Antibody recognition of a loop-rich surface on snaclec 3

The surface covered by this antibody Fv lay on snaclec 3, a C-type lectin-like venom protein of the rattlesnake Sistrurus catenatus edwardsii. It comprised three loop segments and the end of a helix, with exposed nonpolar side chains set among charged ones.

Target sequence: DCPSGWSSYEGHCYKPFNEPKNWDDAERFCLEQAKGGHLVSIESSEEADFVAQLVANNVRRGISYIWIGLRVQGEEKQCSTKWSDGSSVNYENWIEALSKTCLGLEQDTNHKWVNIYCGEINPFVCKA

Starting design: VH: QVQLVQSGAEVKKPGASVKVSCKASGYTFTDYLLHWVRQAPGQGLEWMGYINPEDGETKYHQNFKDRVTMTRDTSISTAYMELSRLRSDDTAVYYCARQLEYSPDYFSFDYWGQGTTVTVSS VL: DIVMSQSPSSLSASVGDRVTITCKSSQSDDDDIDYYIFVAWYQQKPGKSPKLLIYWNDKRASGVPDRFSGSGSGTDFTLTISSLQPEDFATYYCQQAFLSATFGQGTKLEIK

Predicted structure:
Amino acid sequence: DCPSGWSSYEGHCYKPFNEPKNWDDAERFCLEQAKGGHLVSIESSEEADFVAQLVANNVRRGISYIWIGLRVQGEEKQCSTKWSDGSSVNYENWIEALSKTCLGLEQDTNHKWVNIYCGEINPFVCKA
Amino acid sequence: QVQLVQSGAEVKKPGASVKVSCKASGYTFTDYLLHWVRQAPGQGLEWMGYINPEDGETKYHQNFKDRVTMTRDTSISTAYMELSRLRSDDTAVYYCARQLEYSPDYFSFDYWGQGTTVTVSS
Amino acid sequence: DIVMSQSPSSLSASVGDRVTITCKSSQSDDDDIDYYIFVAWYQQKPGKSPKLLIYWNDKRASGVPDRFSGSGSGTDFTLTISSLQPEDFATYYCQQAFLSATFGQGTKLEIK
């Protein structure tokens, strides 16, 4: 059962937040909002569609990016094999994997994943 | 200390162009959007646009889109705003301003240059 | 374009007074989306650059005294100065900061 105000999908709970935060603050915020909370992992195209619809219904139109729970670790630029919640990366939706190390959904490209400077403030989706 | 230091006052004739510089110090120049805002004598503030110093991407307010060009030189941490085909109503103080948070969507300005007076007279 | 309308255009007040300045956006929220329209507030003294007071509707910028507070949602936003000090006589601007940067026309606060 999901906390009040969270949406249920396939055994997990999701909530978008419009107050923008940088990636690290958003991840910490998700942990504070629910037990086991993290920035959202997306493990299938079906889950991607659900998250896209959730964002479309709850995040203001015209927003450029929405944080998701994936980042490149350390100084070396290498794609992480795990989401911030510990789940494995089995579904990928890349545009580019270069110098920017945190990832978000780009609304203008129908929610393709894009590398973003981790210090940028964006709305985000928590998953628990 | 974050500082934005602008070039000096300019006097121009109608039809000319002006290029104002803004030199940044005290922070990583490429981490923050830099905006330009002007203020005509006795008037309020009018946003003109921004440049992203990292990649040179710009966004201009519709009122200036045909006449303004914003550029930067990352090697000297300096941004430039050039306004062409000047008119008398372009007489104003021109400010550069740093965006508080790095974001394409949220524009709050925490540090401002001292302003550059541009006078356009016939 | 979004229009930000400030009220009043000017006011006179005494040291120690509580002052309220309002700002109204011409564009309203989507009924189906719980989102933020972000407003910033600036103070400007004659011959000086604007100074950021409030961002994200109600967050005080670094070094800004507690007497300044911001509030509001939807299309209506307020800057409050709870106890005016001599240094607070200035012109104040609101600014719509979300997806655009549009300033209000300003409110001149004068000593009575």
């Amino acid at each position: 059962d999901c906390p009040s105000g969270w949406s249920s999908y396939e055994g997990h709970c999701y909530k978008p937040f419009n107050e923008p935060k940088n990636w690290d603050d958003a991840e910490r915020f998700c942990l504070e909002q629910a037990k086991g909370g993290h920035l959202v992992s997306i493990e299938s195209s079906e889950e991607a569609d659900f998250v896209a619809q959730l964002v479309a219904n709850n995040v203001r139109r015209g927003i450029s990016y929405i944080w998701i729970g994936l980042r490149v670790q350390g100084e070396e630029k290498q794609c992480s094999t795990k989401w911030s919640d510990g789940s494995s990366v089995n579904y990928e939706n890349w545009i580019e994997a270069l110098s920017k190390t945190c990832l978000g959904l780009e609304q203008d490209t129908n929610h393709k994943w894009v590398n973003i400077y981790c210090g940028e403030i964006n709305p985000f989706v928590c998953k628990a | 200390q974050v500082q934005l230091v602008q070039s000096g006052a300019e006097v121009k004739k109608p039809g000319a162009s002006v290029k104002v510089s803004c030199k940044a110090s005290g922070y990583t120049f490429t981490d923050y959007l830099l905006h330009w805002v002007r203020q005509a004598p006795g008037q309020g503030l009018e946003w003109m646009g921004y440049i992203n110093p990292e990649d040179g991407e710009t966004k201009y307010h519709q009122n200036f889109k045909d006449r303004v060009t914003m550029t930067r030189d990352t090697s000297i941490s300096t941004a430039y705003m050039e306004l062409s085909r000047l008119r008398s109503d372009d007489t104003a103080v021109y400010y550069c301003a740093r965006q508080l948070e790095y974001s394409p969507d949220y524009f709050s300005f925490d540090y401002w240059g001292q302003g550059t007076t541009v006078t356009v007279s016939s | 374009d979004i229009v930000m309308s400030q009220s009043p255009s000017s006011l006179s007040a005494s040291v120690g007074d509580r002052v309220t300045i309002t700002c109204k956006s011409s564009q309203s929220d989507d009924d189906d989306i719980d989102y933020y329209i972000f407003v910033a507030w600036y103070q400007q003294k004659p011959g000086k650059s604007p100074k950021l007071l409030i961002y994200w509707n109600d967050k005080r910028a670094s070094g800004v005294p507690d007497r300044f507070s911001g509030s509001g949602s939807g299309t209506d936003f307020t800057l409050t100065i709870s106890s005016l000090q001599p240094e607070d006589f200035a012109t104040y601007y609101c600014q719509q900061a979300f997806l655009s940067a549009t300033f209000g026309q300003g409110t001149k606060l004068e000593i009575k």

Residues are numbered sequentially along each chain, not by an antibody convention. The third heavy-chain binding loop, CDR-H3, gathered around target Ile121 and hydrogen-bonded to Ser64. The light-chain loops covered target Asn18 to Pro20 and Asn58 to Ile63. Structures and outcomes alike were computed rather than measured, each effect coming from a comparison of predicted interfaces.

The first candidate combined heavy-chain S103R and D105R and was strongly disfavored by the calculation. In CDR-H3, Ser103 had rested against target Ile121, and Asp105 had hydrogen-bonded to the backbone and side chain of target Ser64. The mutant could not be placed reliably, so crowding by two long, cationic side chains is only a plausible explanation.

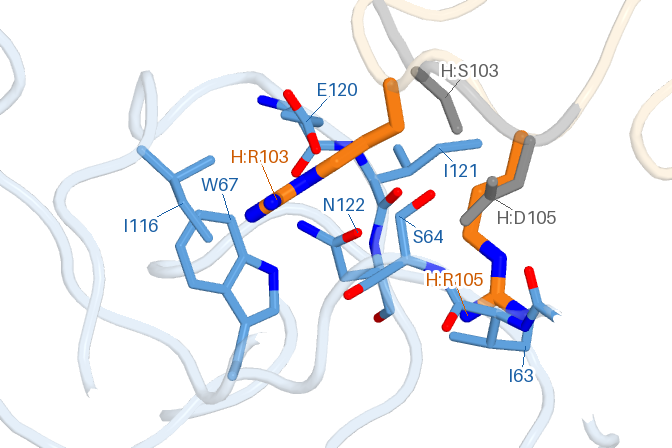
Heavy-chain S103R and D105R are laid onto the earlier pose near target Ser64, Glu120 and Ile121, with old side chains gray, new ones orange and target residues blue. Throughout, dashed lines are the polar contacts of just the one model drawn; only those that persist from model to model count as bonds in the text.

Heavy-chain S103I alone was predicted to be deleterious. Again no dependable pose emerged, but the result suggested that the serine's place beside target Ile121 did not suit a larger side chain, even a nonpolar one.

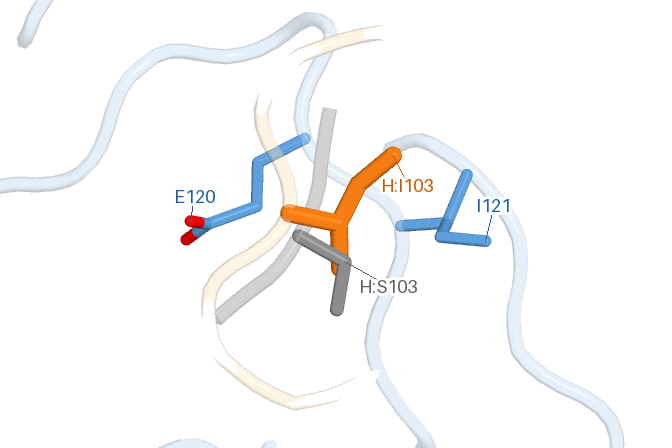
Heavy-chain S103I is shown with target Glu120 and Ile121.

Heavy-chain P104L was predicted to be neutral. Proline had lain against target Tyr65 and Glu120, whereas leucine only grazed these and Ser64. A new contact between heavy-chain Asp105 and target Ile63 may have compensated. The starting design was kept.

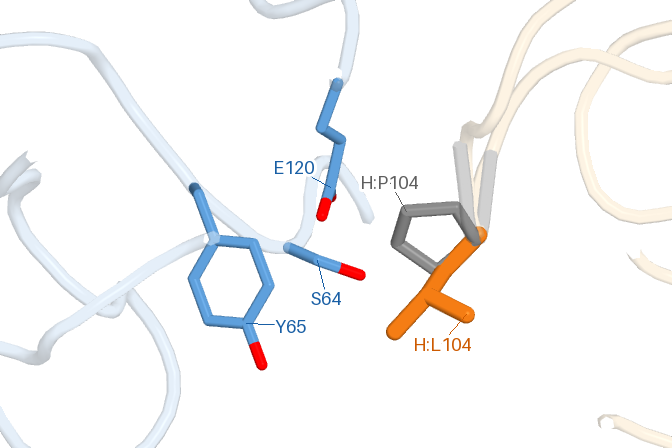
Heavy-chain P104L is shown with target Ser64, Tyr65 and Glu120.

With light-chain F98L, in CDR-L3, predicted affinity increased greatly. Phenylalanine had touched target Arg60 and Ile63. Leucine kept only Ile63, but heavy-chain Asp105 and light-chain Leu99 now reached that residue too. Removing the rigid ring probably let the neighbors close around the isoleucine. This candidate became the best design so far.

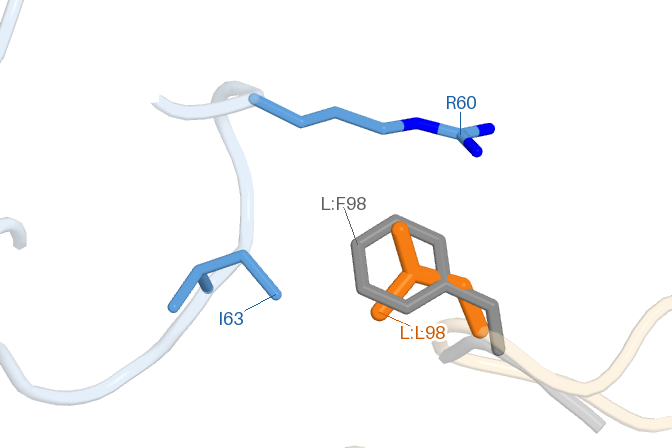
Light-chain F98L is shown with target Arg60 and Ile63.

Heavy-chain D110M was predicted to be beneficial. Neither residue at this CDR-H3 position made lasting contact with the target, so the effect was presumably indirect. Light-chain Tyr36 gained packing and a backbone hydrogen bond with target Arg60, while heavy-chain Tyr102 left target Tyr117. The mutation was carried forward.

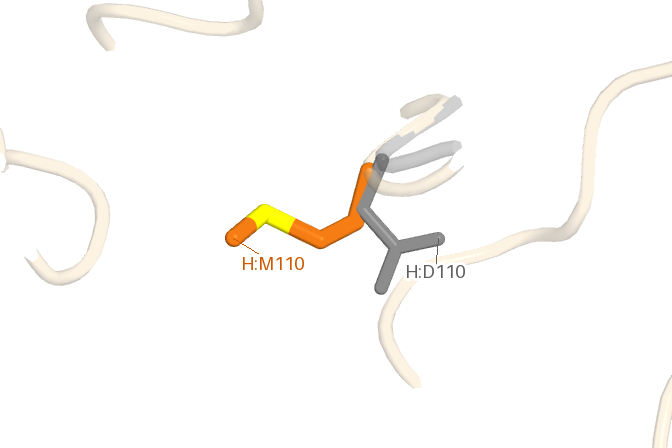
Heavy-chain D110M is shown, with no target residue near enough to draw.

Predicted affinity decreased when light-chain F38L and L99G were introduced together. Phe38 had touched target Asn18 and Pro20, and Leu99 had covered target Arg60, Gly62 and Ile63. Neither smaller replacement held a contact, and light-chain Tyr36 lost its hold on Arg60. Either mutation could have been responsible.

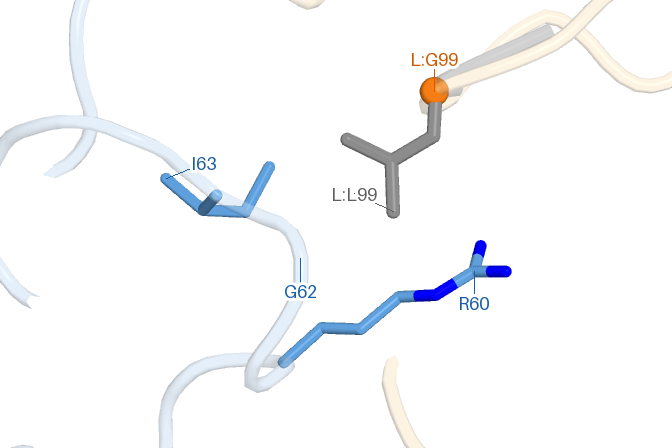
Light-chain L99G is shown with target Arg60, Gly62 and Ile63.

The reversion L98F in the light chain was disfavored by the calculation. The ring reached target Arg60 and Gly62 as well as Ile63, but heavy-chain Tyr106 lost target Ile121 and Pro123, and light-chain Leu99 lost Arg60. The larger residue apparently gained its contacts at its neighbors' expense.

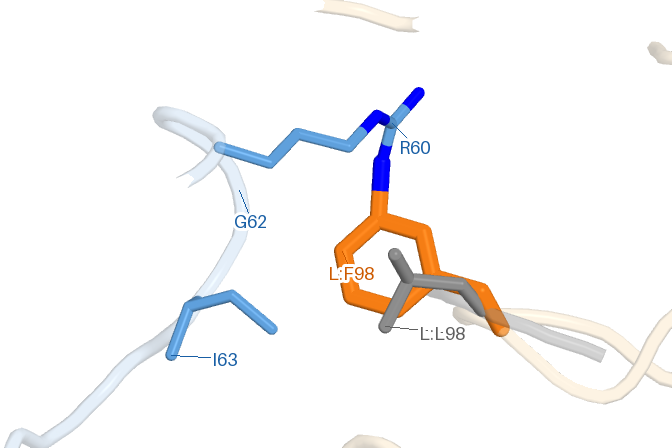
Light-chain L98F is shown with target Arg60, Gly62 and Ile63.

Heavy-chain S108A with light-chain D31N was favored by the calculation. Position 108 stayed clear of the target, and Asn31 gave up the aspartate's salt bridge to target Arg61. Light-chain Trp56 gained contact with target Glu19, but light-chain Asp58 approached that same negative charge, and some packing was lost elsewhere. The contacts did not explain the gain or assign it to either mutation. Both entered the best design so far.

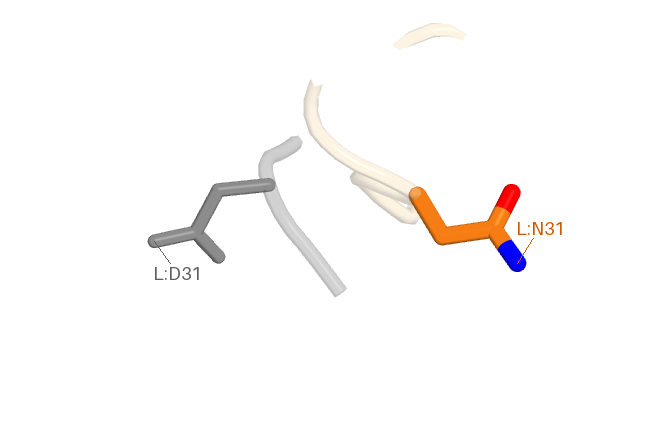
Light-chain D31N is shown with the old binder laid onto the new pose and no target residue near enough to draw.

The light-chain pair L98F and L99G was predicted to be harmful. Phe98 added a contact with target Gly62, but Gly99 lost all of the leucine's packing, and heavy-chain Tyr106 parted from target Pro123. Bulk at one position seemingly could not replace a side chain at the next.

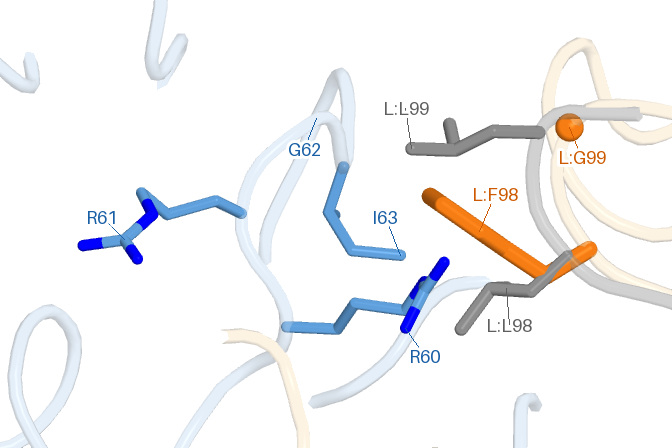
Light-chain L98F and L99G are shown with target Arg60 through Ile63.

Light-chain A97L decreased predicted affinity. Neither side chain engaged the target steadily, yet heavy-chain Tyr106 lost its hydrogen bond to the backbone of target Asn18, while other contacts formed. The added volume in CDR-L3 may have shifted the surrounding loops.

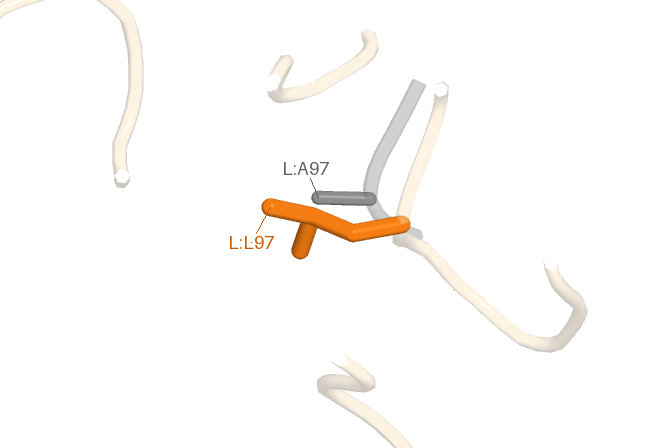
Light-chain A97L is shown, with no target residue near enough to draw.

Heavy-chain Y102T and D105G together were predicted to be strongly deleterious. Tyr102 had lain against target Glu120 and made a backbone-to-backbone hydrogen bond with Ile121, and Asp105 had engaged target Ile63 and Ser64. Both replacements lost these contacts. Heavy-chain Ser103 gained a hydrogen bond to the Ile121 backbone, apparently too little to offset the release of two CDR-H3 anchors.

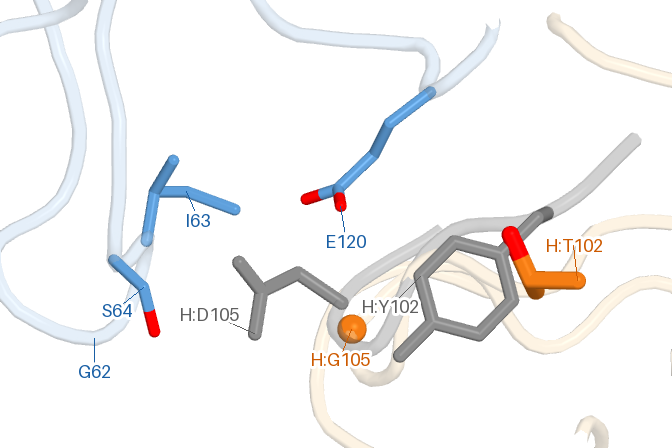
Heavy-chain Y102T and D105G are shown with target Gly62, Ile63, Ser64 and Glu120.

For heavy-chain D105N combined with light-chain A97L, predicted affinity decreased sharply. Asparagine preserved the contacts with target Ile63 and Ser64, Leu97 stayed off the target, and the bond from heavy-chain Tyr106 to target Asn18 was again lost. Because A97L alone had cost less, the aspartate's charge may have mattered, as a carboxylate generally accepts stronger hydrogen bonds than an amide.

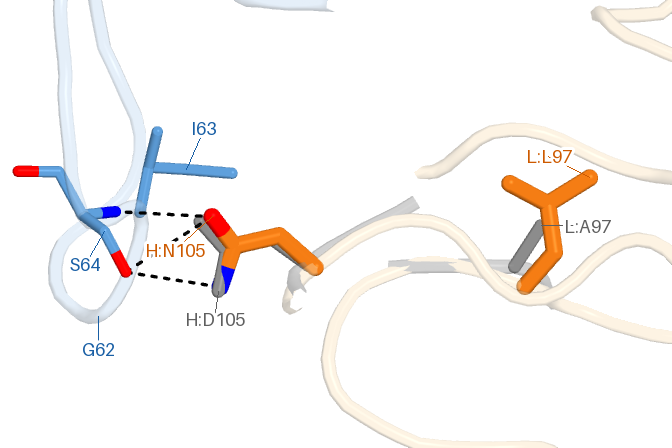
Heavy-chain D105N and light-chain A97L are shown with target Gly62, Ile63 and Ser64.

The calculation disfavored heavy-chain Y102R with light-chain Y36W.

Arg102 kept the backbone bond to target Ile121 and touched Tyr117 as well as Glu120. Trp36 kept its backbone bond with target Arg60 but lost the tyrosine's contact with Asn18. That loss may have contributed, and the arginine formed no salt bridge with Glu120 in return, but the two effects could not be separated.

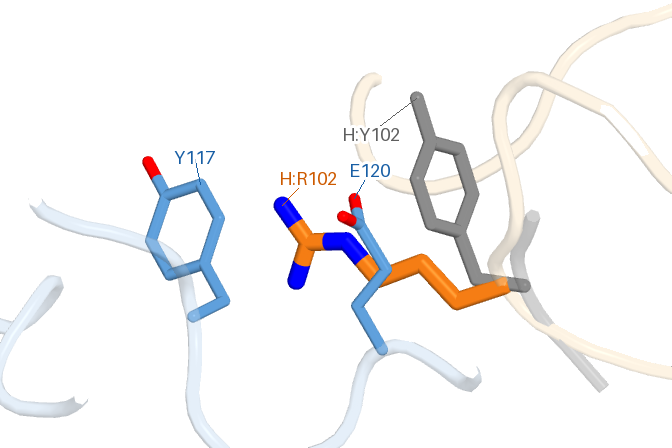
Heavy-chain Y102R is shown with target Tyr117 and Glu120.

Light-chain L98Q was predicted to be harmless. Leucine had touched target Arg60 and Ile63, whereas glutamine left Ile63 and added a hydrogen bond to Arg60. Moderate size and flexibility thus seemed more important here than hydrophobicity. Leucine was retained.

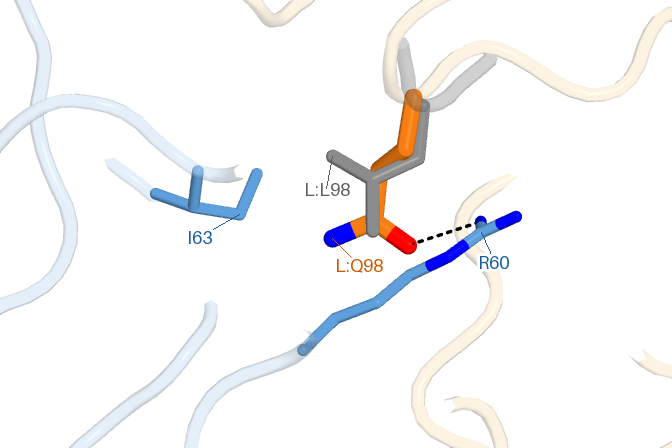
Light-chain L98Q is shown with target Arg60 and Ile63.

Light-chain K59R, in CDR-L2, left predicted affinity essentially unchanged. Arginine preserved the salt bridge to target Glu19 and added packing there, but came near the positive charge of target Lys21. These effects may have cancelled, and lysine stayed.

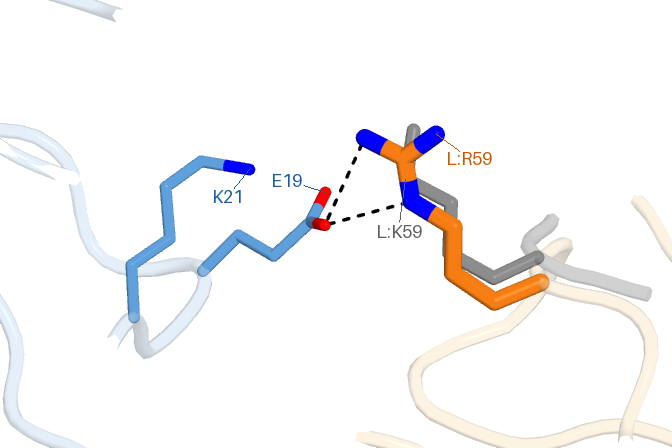
Light-chain K59R is shown with target Glu19 and Lys21.

Light-chain F38V was predicted to be deleterious. In the best design so far, this CDR-L1 ring rested against target Asn18 and Glu19. Valine made no lasting contact, probably because it was too short to span the gap.

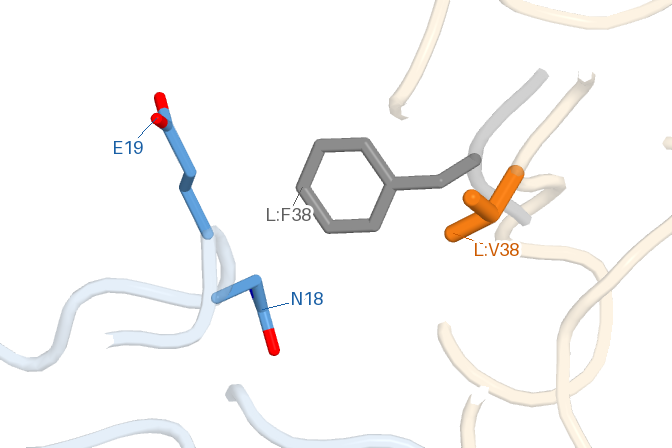
Light-chain F38V is shown with target Asn18 and Glu19.

Light-chain I33L with L99G decreased predicted affinity. Residue 33 moved from target Asn58 to Arg60, glycine again abandoned target Arg60, Gly62 and Ile63, and heavy-chain Tyr106 lost its bond to target Asn18. Every candidate containing L99G was disfavored, although that mutation was never tried alone.

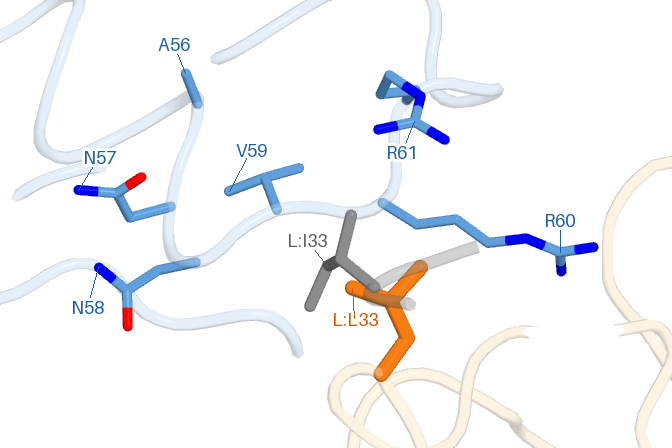
Light-chain I33L is shown with target Ala56 through Arg61.

The best design overall carried light-chain D31N and F98L and heavy-chain S108A and D110M. It was strongly favored over the start, and its interface was predicted with confidence.

Final design: VH: QVQLVQSGAEVKKPGASVKVSCKASGYTFTDYLLHWVRQAPGQGLEWMGYINPEDGETKYHQNFKDRVTMTRDTSISTAYMELSRLRSDDTAVYYCARQLEYSPDYFAFMYWGQGTTVTVSS VL: DIVMSQSPSSLSASVGDRVTITCKSSQSDDNDIDYYIFVAWYQQKPGKSPKLLIYWNDKRASGVPDRFSGSGSGTDFTLTISSLQPEDFATYYCQQALLSATFGQGTKLEIK

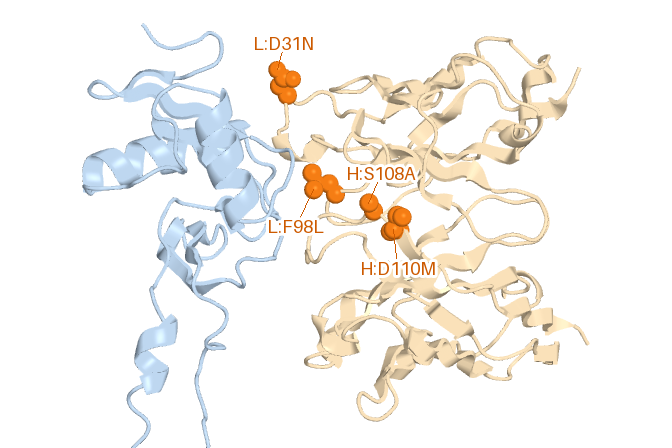
The final complex is shown with the target pale blue, the binder pale orange and side chains that differ from the start as orange spheres.

Against this target, the predictions favored a CDR-H3 with Tyr102 beside target Glu120 and Ile121, a small Ser103, and Asp105 bonded to target Ser64. In the light chain, they favored aromatic Phe38 against target Asn18 and Glu19, leucine or glutamine at position 98, and probably Leu99 over target Arg60, Gly62 and Ile63. Lysine and arginine served about equally at light-chain position 59, opposite target Glu19. Away from direct contact, they favored light-chain Ala97, heavy-chain Met110, and heavy-chain Ala108 paired with light-chain Asn31. The changes predicted to be worth avoiding were added bulk at heavy-chain position 103 or light-chain positions 97 and 98, and shortening of the side chains that reached the target's loops.